The target was RidA, a bacterial enamine deaminase. Its site for the 68-residue minibinder was a helical surface with flanking loops, offering small side chains, an exposed tryptophan and several charged groups.

Target sequence: MVGNARSIEKKATYWGVPWEEAYGYAQAVLVGNDIYVSGQLSHDSSGNLVAPAALDAGGRPRDFSMMEAQMRVTYENLSAILARFGATLDNVVEETLYVLDVDAAFAAAGTVRKEAYGTERPQCASNLIGVSRLAMAPQLIEIACKAVLRPAAAA

Starting binder sequence: GESEEAEKKRIRKQIRSLEKAYKKVKAMFDRKIKNTKDPEKKKNLKEQAKEALEAVEEQIKENKAELQ

A model of the two together, with the target as the first chain:
Amino acid sequence: MVGNARSIEKKATYWGVPWEEAYGYAQAVLVGNDIYVSGQLSHDSSGNLVAPAALDAGGRPRDFSMMEAQMRVTYENLSAILARFGATLDNVVEETLYVLDVDAAFAAAGTVRKEAYGTERPQCASNLIGVSRLAMAPQLIEIACKAVLRPAAAA
Amino acid sequence: GESEEAEKKRIRKQIRSLEKAYKKVKAMFDRKIKNTKDPEKKKNLKEQAKEALEAVEEQIKENKAELQ
């Protein structure tokens, strides 16, 4: 079988964490001027979660007091991955926050998001969605986004 | 015209945003590199930092050229 379908040009970037190869995905993909960012979490350079929630006997988060801290680190990781393509959070046009507790996330989001975006009125579509579980047991939040670069000036 | 001045104003604002982002990203990577002991992970972080900072610098340069 010969593949002669026109393919699109993709530029992918990675953190180099173990689950990228185990699961098989990229942290972000640039197509033209559009950047698609996989859900980021509050992981450090070793892939360990920063500000992990304490777990109860059933292995679930005991409470959501770490929501704000995880949200801050998650936005830092979003900023770092976007910078790999020369983008900032100002380029983000849509975000989705997947959270274990909507009330805790909503309480933190106004302050954290304004800090991250550097403005009182981010021009970013935002979805705040409650989910029953995220990939890591101590994880309270994951954020995915779409960003758009300005076209390069003609040479 | 009026719309040309509005566009230049947006470009100047974009440049300030990129310059702030450059400083923030650099500080973040410098901290991560300092706190990483594993030589292979440290090398990967330095490469990621270089790529990110160069990409942001290029965007700054391109936006500044549009103001000329």

All structures and changes in binding described here were predicted by computer, and none was measured. Each mutant was built on and compared with the reference, the best design up to that point. Mutations always refer to the binder, whose two helices were joined by a short loop.

The first mutant combined Q48N and E66Q, both in helix 2. Q48 had hydrogen-bonded to the backbone of target W15 and packed against target W15 and R84, while E66 had formed a salt bridge with target R150 and touched A153. The pair was predicted to diminish binding sharply. No reliable binding arrangement emerged. Asparagine has less reach than glutamine, and E66Q removes a charge, but their effects could not be separated.

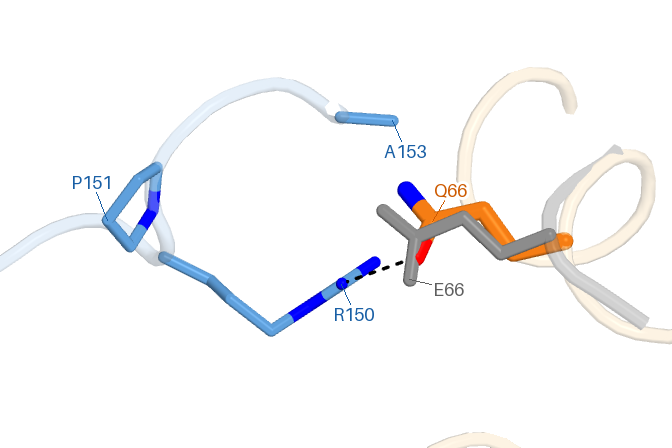
E66Q beside target R150, P151 and A153, with the old side chain in gray, the new one in orange and target residues in blue. These views use one predicted model apiece and draw its polar contacts as dashes; the text follows the consensus of the predictions, so the two can differ.

K32L replaced a helix 1 lysine that only grazed target H43 and N77. This mutant was expected to be a much weaker binder, and it could not be placed on the target with confidence. The old contacts hardly explained so large a loss, though a branched aliphatic group may have suited these polar neighbors poorly.

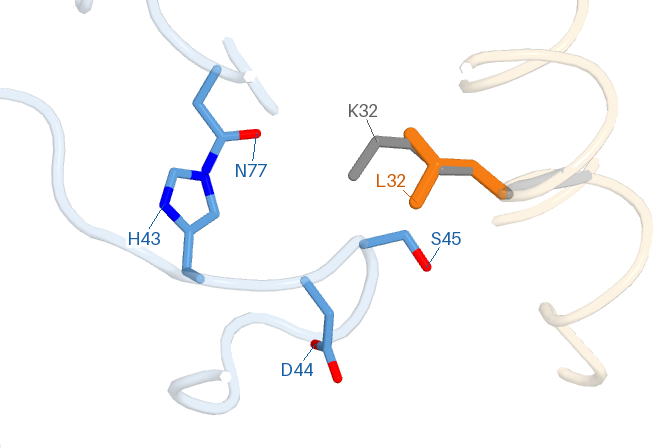
K32L laid onto the reference pose, near target H43, D44, S45 and N77.

K41R and E62N changed helix 2 residues that lay just within reach of target S46 and A152, respectively. Together they came out ahead in the prediction and became the reference. R41 hydrogen-bonded to the backbones of target W15 and S45, binder K32 now packed on target S45, and N62 had no stable contact. Arginine's broad guanidinium group can bridge backbone carbonyls, making it the likelier contributor, although neither mutation was tested alone.

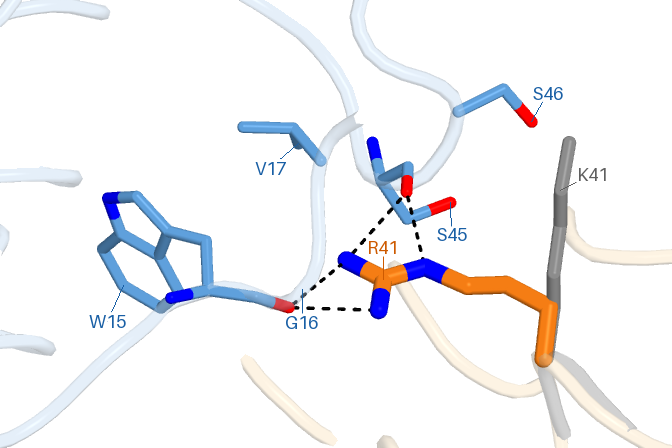
K41R with target W15, G16, V17, S45 and S46.

R41F altered that arginine, alongside N63L at a helix 2 residue hydrogen-bonded to target R150. The prediction put this mutant behind. F41 rested on target S46 and L63 on target R150, and binder K32 left target S45. Both positions had traded hydrogen bonds for simple packing, so either could have caused the loss.

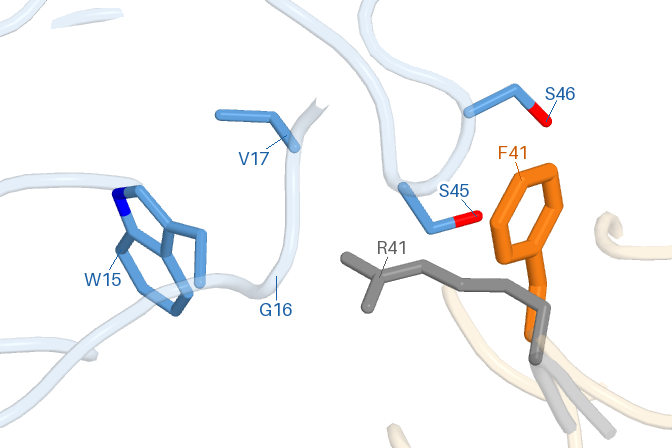
R41F near target W15, G16, V17, S45 and S46.

Q48V, on its own, changed the glutamine lying against target W15 and R84. It was predicted to be highly damaging. V48 retained only the packing on target R84. Binder R41 also lost its bond to target W15, and binder K32 and L45 came away from target S45. Glutamine's length and amide apparently helped seat this whole region, which would also fit the result of the mutant containing Q48N.

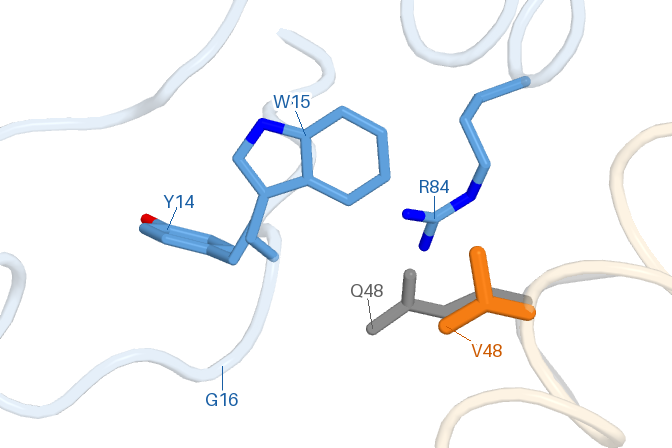
Q48V among target Y14, W15, G16 and R84.

In the binder's loop, T36V swapped a hydroxyl for a methyl at a residue hydrogen-bonded to target S45. The mutation was predicted to be tolerated, and the reference stayed. V36 barely reached the serine, but the backbone of binder K32 bonded to it, and binder Q48 gained a bond to target R84. These may have compensated for the missing hydroxyl.

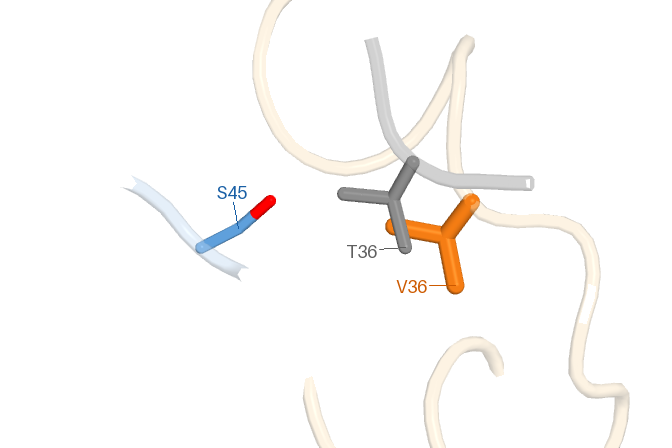
T36V next to target S45.

R41Y was paired with E66A, changing the arginine bonded to the target's W15 and S45 backbones and the glutamate paired with target R150. A much weaker binder was expected. Y41 packed on target S46, A66 only brushed target A153, and binder N63 lost its bond to target R150. Polar contacts had gone at both ends of helix 2, which plausibly accounted for the size of the drop.

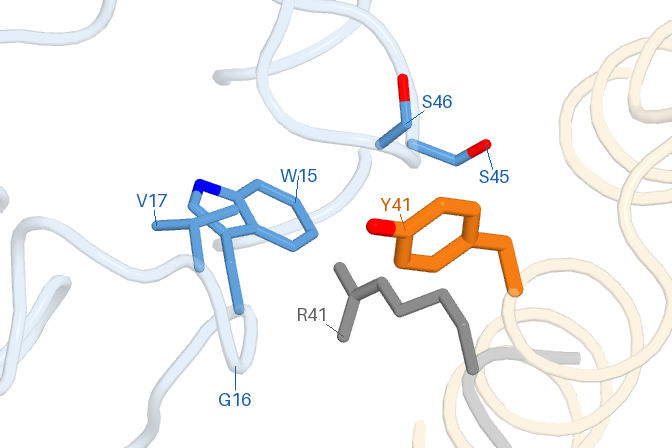
R41Y with target W15, G16, V17, S45 and S46.

E51D shortened the helix 2 glutamate that formed a salt bridge with target R84. This was predicted to diminish binding. D51 made only marginal contact with the arginine, suggesting that a negative charge needed glutamate's extra methylene to reach its partner.

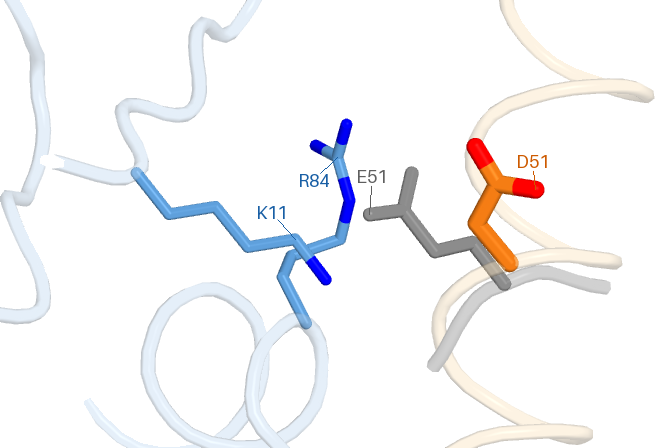
E51D near target K11 and R84.

E51D was then combined with A52L, so that both the salt bridge partner of target R84 and an alanine packed on target A83 and R84 were changed. The mutant fell far behind in the prediction. D51 had no lasting contact, L52 packed only on target R84, and the binder shifted. Its R10, K13 and Q14 met target D90, G118 and T88, while its A21, F29 and R31 left target T88, A80 and E76. Since E51D alone had cost less, leucine was probably too bulky for this close approach.

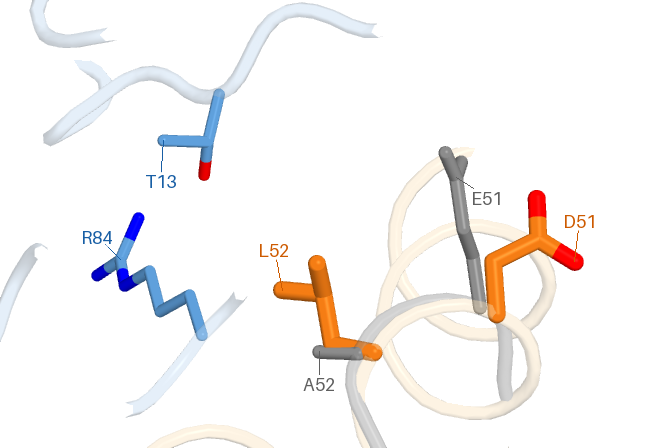
A52L and E51D near target T13 and R84, with the old binder laid onto the new pose.

A55E and N63L replaced a helix 2 alanine packed on target F85 and the asparagine bonded to target R150. They were predicted to be severely damaging, and no dependable pose was found. Glutamate may have crowded a large, charged group into a tight contact, but N63L had also appeared in an earlier mutant predicted to bind less well, and could have shared the blame.

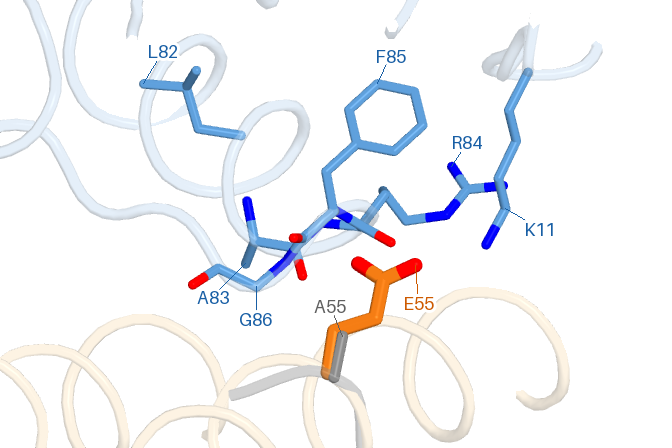
A55E laid onto the reference pose, near target K11, A83, R84, F85 and G86.

L18S changed a helix 1 residue in faint contact with target G86 and T88, and E66L changed the glutamate paired with target R150. Predicted binding was essentially unchanged, so neither was kept. S18 skimmed target T88, L66 skimmed target R150 and A153, and binder Q14 gained a hydrogen bond to target R150. The salt bridge thus seemed dispensable here, perhaps because the arginine found another partner.

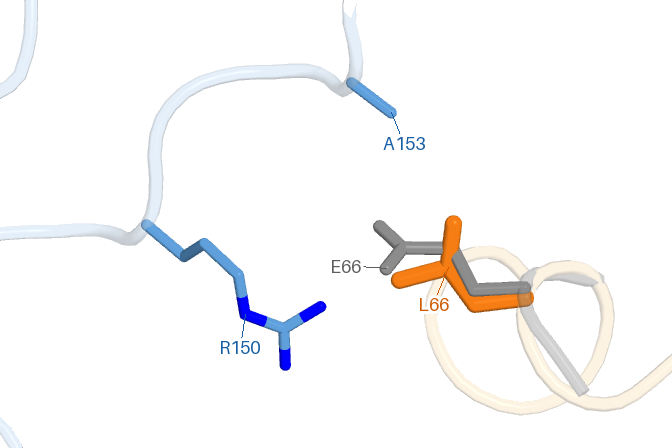
E66L beside target R150 and A153.

L18F and F29I both lay in helix 1, where L18 grazed target G86 and T88 and F29 packed on target A80. The pair was expected to make a far weaker binder. The prediction settled on no convincing complex. A ring at position 18 may have been too large, or the β-branched isoleucine a poor substitute for the ring at 29.

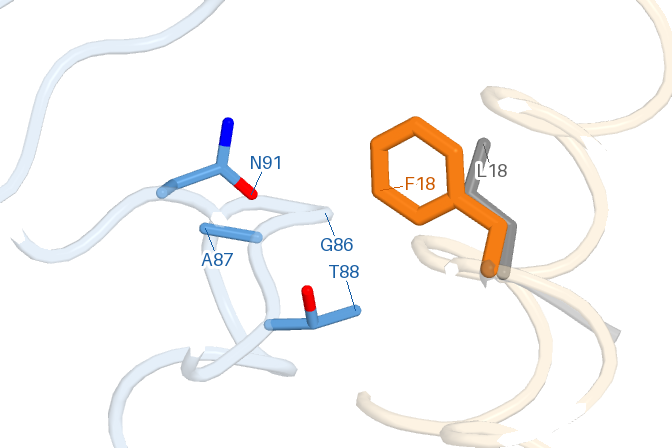
L18F near target G86, A87, T88 and N91.

V56M replaced a helix 2 valine packed against target A83 and G86. It was predicted to boost binding and was carried forward. M56 touched the same residues. Elsewhere, binder N44 bonded to the target W15 backbone and binder E51 added packing on target R84, while binder K32 left target S45. The local contacts did not explain the gain, but flexible, helix-friendly methionine may have fitted this shallow surface more easily.

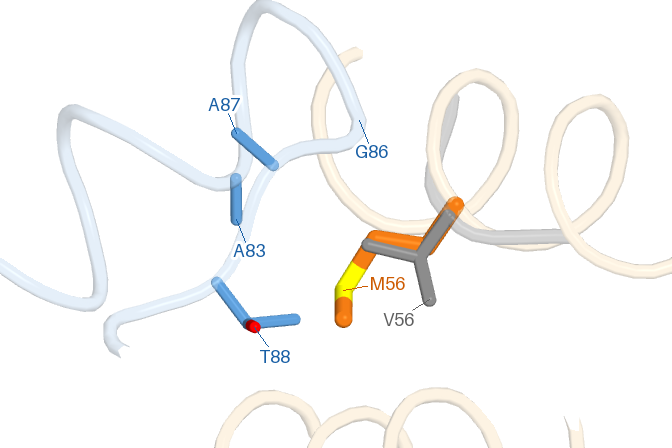
V56M against target A83, G86, A87 and T88.

K32W changed the helix 1 lysine, which by then hydrogen-bonded to target N77. The mutant was expected to be a stronger binder and became the reference. W32 packed against target W15, H43, D44, S45 and N77. Binder L18, V25 and F29 gained packing on target T88, A80 and W15, respectively. The recent contacts of binder N44 and E51 disappeared, and binder M56 left target G86. Given the earlier K32L result, hydrophobicity alone was an unlikely explanation; the broad, partly polar indole probably spanned a space that leucine could not.

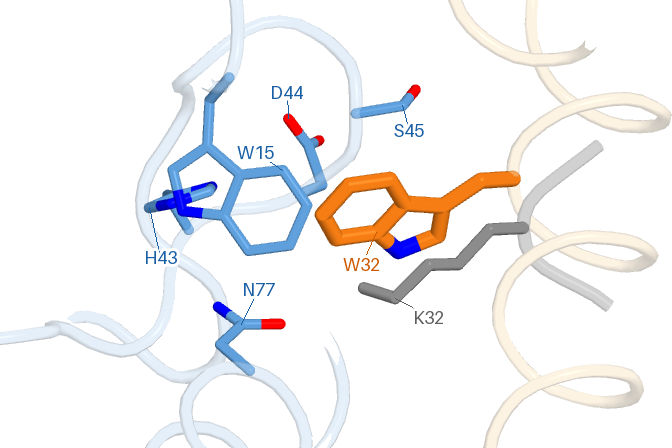
K32W among target W15, H43, D44, S45 and N77.

R41W put tryptophan in place of the arginine linking the target's W15 and S45 backbones. It came out behind in the prediction. W41 kept a bond to target S45 and packed on target G16, but lost the bond to target W15. Binder V25 and F29 also lost their packing on target A80 and W15. Like the other rings tried here, indole seemed unable to reproduce arginine's bridge.

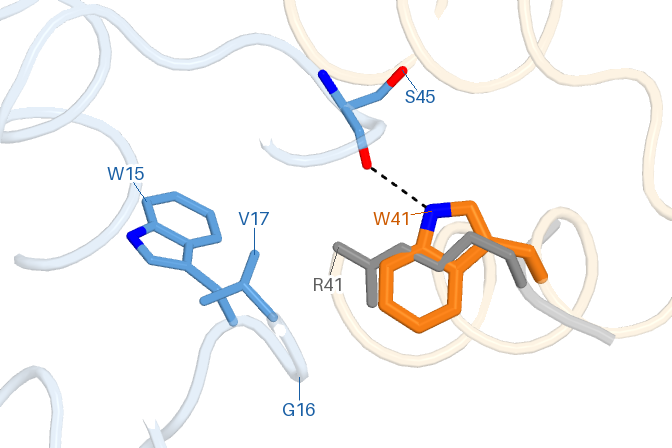
R41W with target W15, G16, V17 and S45.

A52T and E66L altered the alanine against target A83 and R84 and the glutamate at target R150 and A153. The combination was predicted to be damaging. T52 kept its packing and added a bond to target R84, while L66 made only glancing contacts. Binder S17 bonded to target T88, but binder V25, F29 and W32 lost touch with target A80, W15 and N77. E66L had been tolerated in another setting, so suspicion fell on threonine's bulk nudging helix 1 out of place.

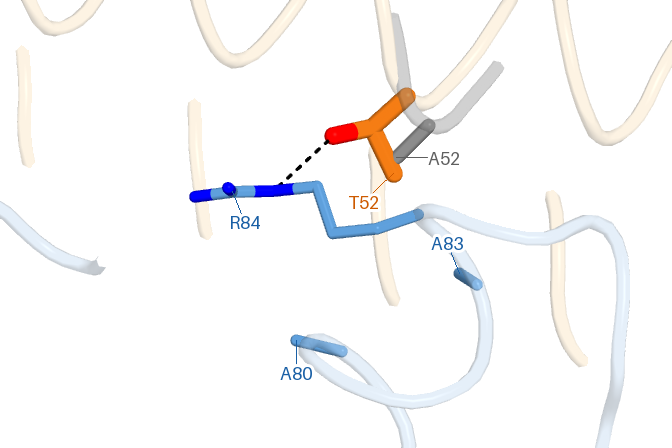
A52T against target A80, A83 and R84.

R31H changed a helix 1 arginine that formed a salt bridge with target E76, and T36Y changed the loop threonine bonded to target S45. Together they were predicted to diminish binding greatly. The binder adopted a different pose, with H31 on target S45 and S46, and Y36 bonded to the target G16 backbone and packed on P18. Tyrosine may not have fitted the original position, though the lost salt bridge could also have mattered.

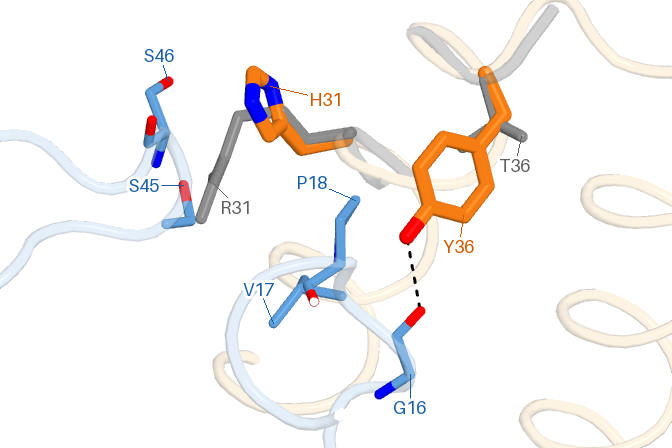
T36Y and R31H near target G16, V17, P18, S45 and S46, with the old binder laid onto the new pose.

R31K exchanged the arginine paired with target E76 for another basic residue. The prediction put it level with the reference, which was retained. K31 had no persistent target contact, and binder V25 came off target A80. The salt bridge therefore appeared to contribute little.

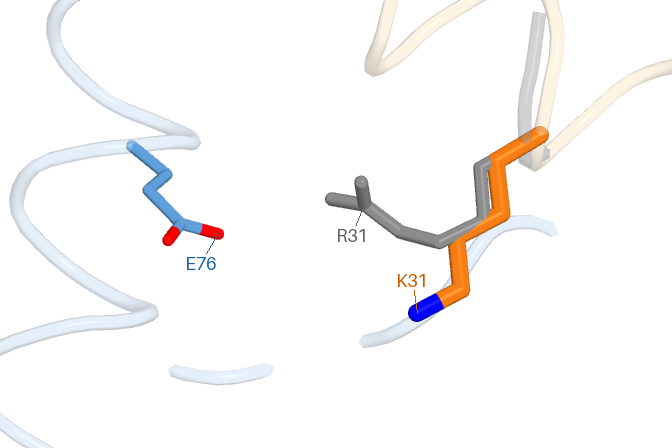
R31K near target E76.

F29Y added a hydroxyl to the ring packed on target W15, and E66M replaced the glutamate at target R150 and A153. The pair was predicted to be tolerated without a gain and was not adopted. Y29 stayed on target W15, and both packed on target A80 and bonded to its backbone. M66 packed on target R150, and binder L18 left target T88. Gains and losses may have cancelled, or each may have been small.

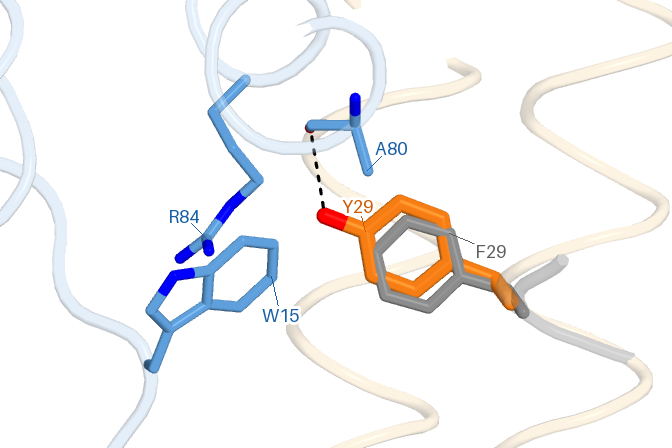
F29Y with target W15, A80 and R84.

The best design overall was the K32W mutant, which also carried K41R, E62N and V56M. It was expected to be a much stronger binder than the starting design, and its interface was predicted with confidence.

Final binder sequence: GESEEAEKKRIRKQIRSLEKAYKKVKAMFDRWIKNTKDPERKKNLKEQAKEALEAMEEQIKNNKAELQ

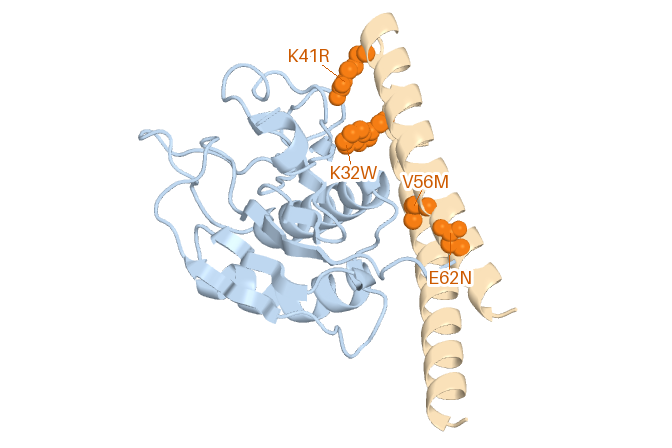
The final complex, with the target in pale blue, the binder in pale orange and side chains that differ from the start as orange spheres.

The predictions favored a binder anchored around target W15 and S45, with tryptophan at binder position 32, arginine at 41 to bridge the backbones, and glutamine at 48 reaching target W15 and R84. Along the target's A80 to G86 stretch, they favored glutamate at binder position 51 for target R84 and methionine at 56 over target A83. Alanine at binder positions 52 and 55, an aromatic ring at 29 and asparagine at 63 were the safer choices, though that evidence came from paired mutations. The binder's salt bridges from positions 31 and 66, and its hydroxyl at 36, looked replaceable. The predictions argued against shortening binder residues 48 or 51, placing leucine at 32 or an aromatic ring at 41, and, less certainly, adding bulk at 36, 52 or 55.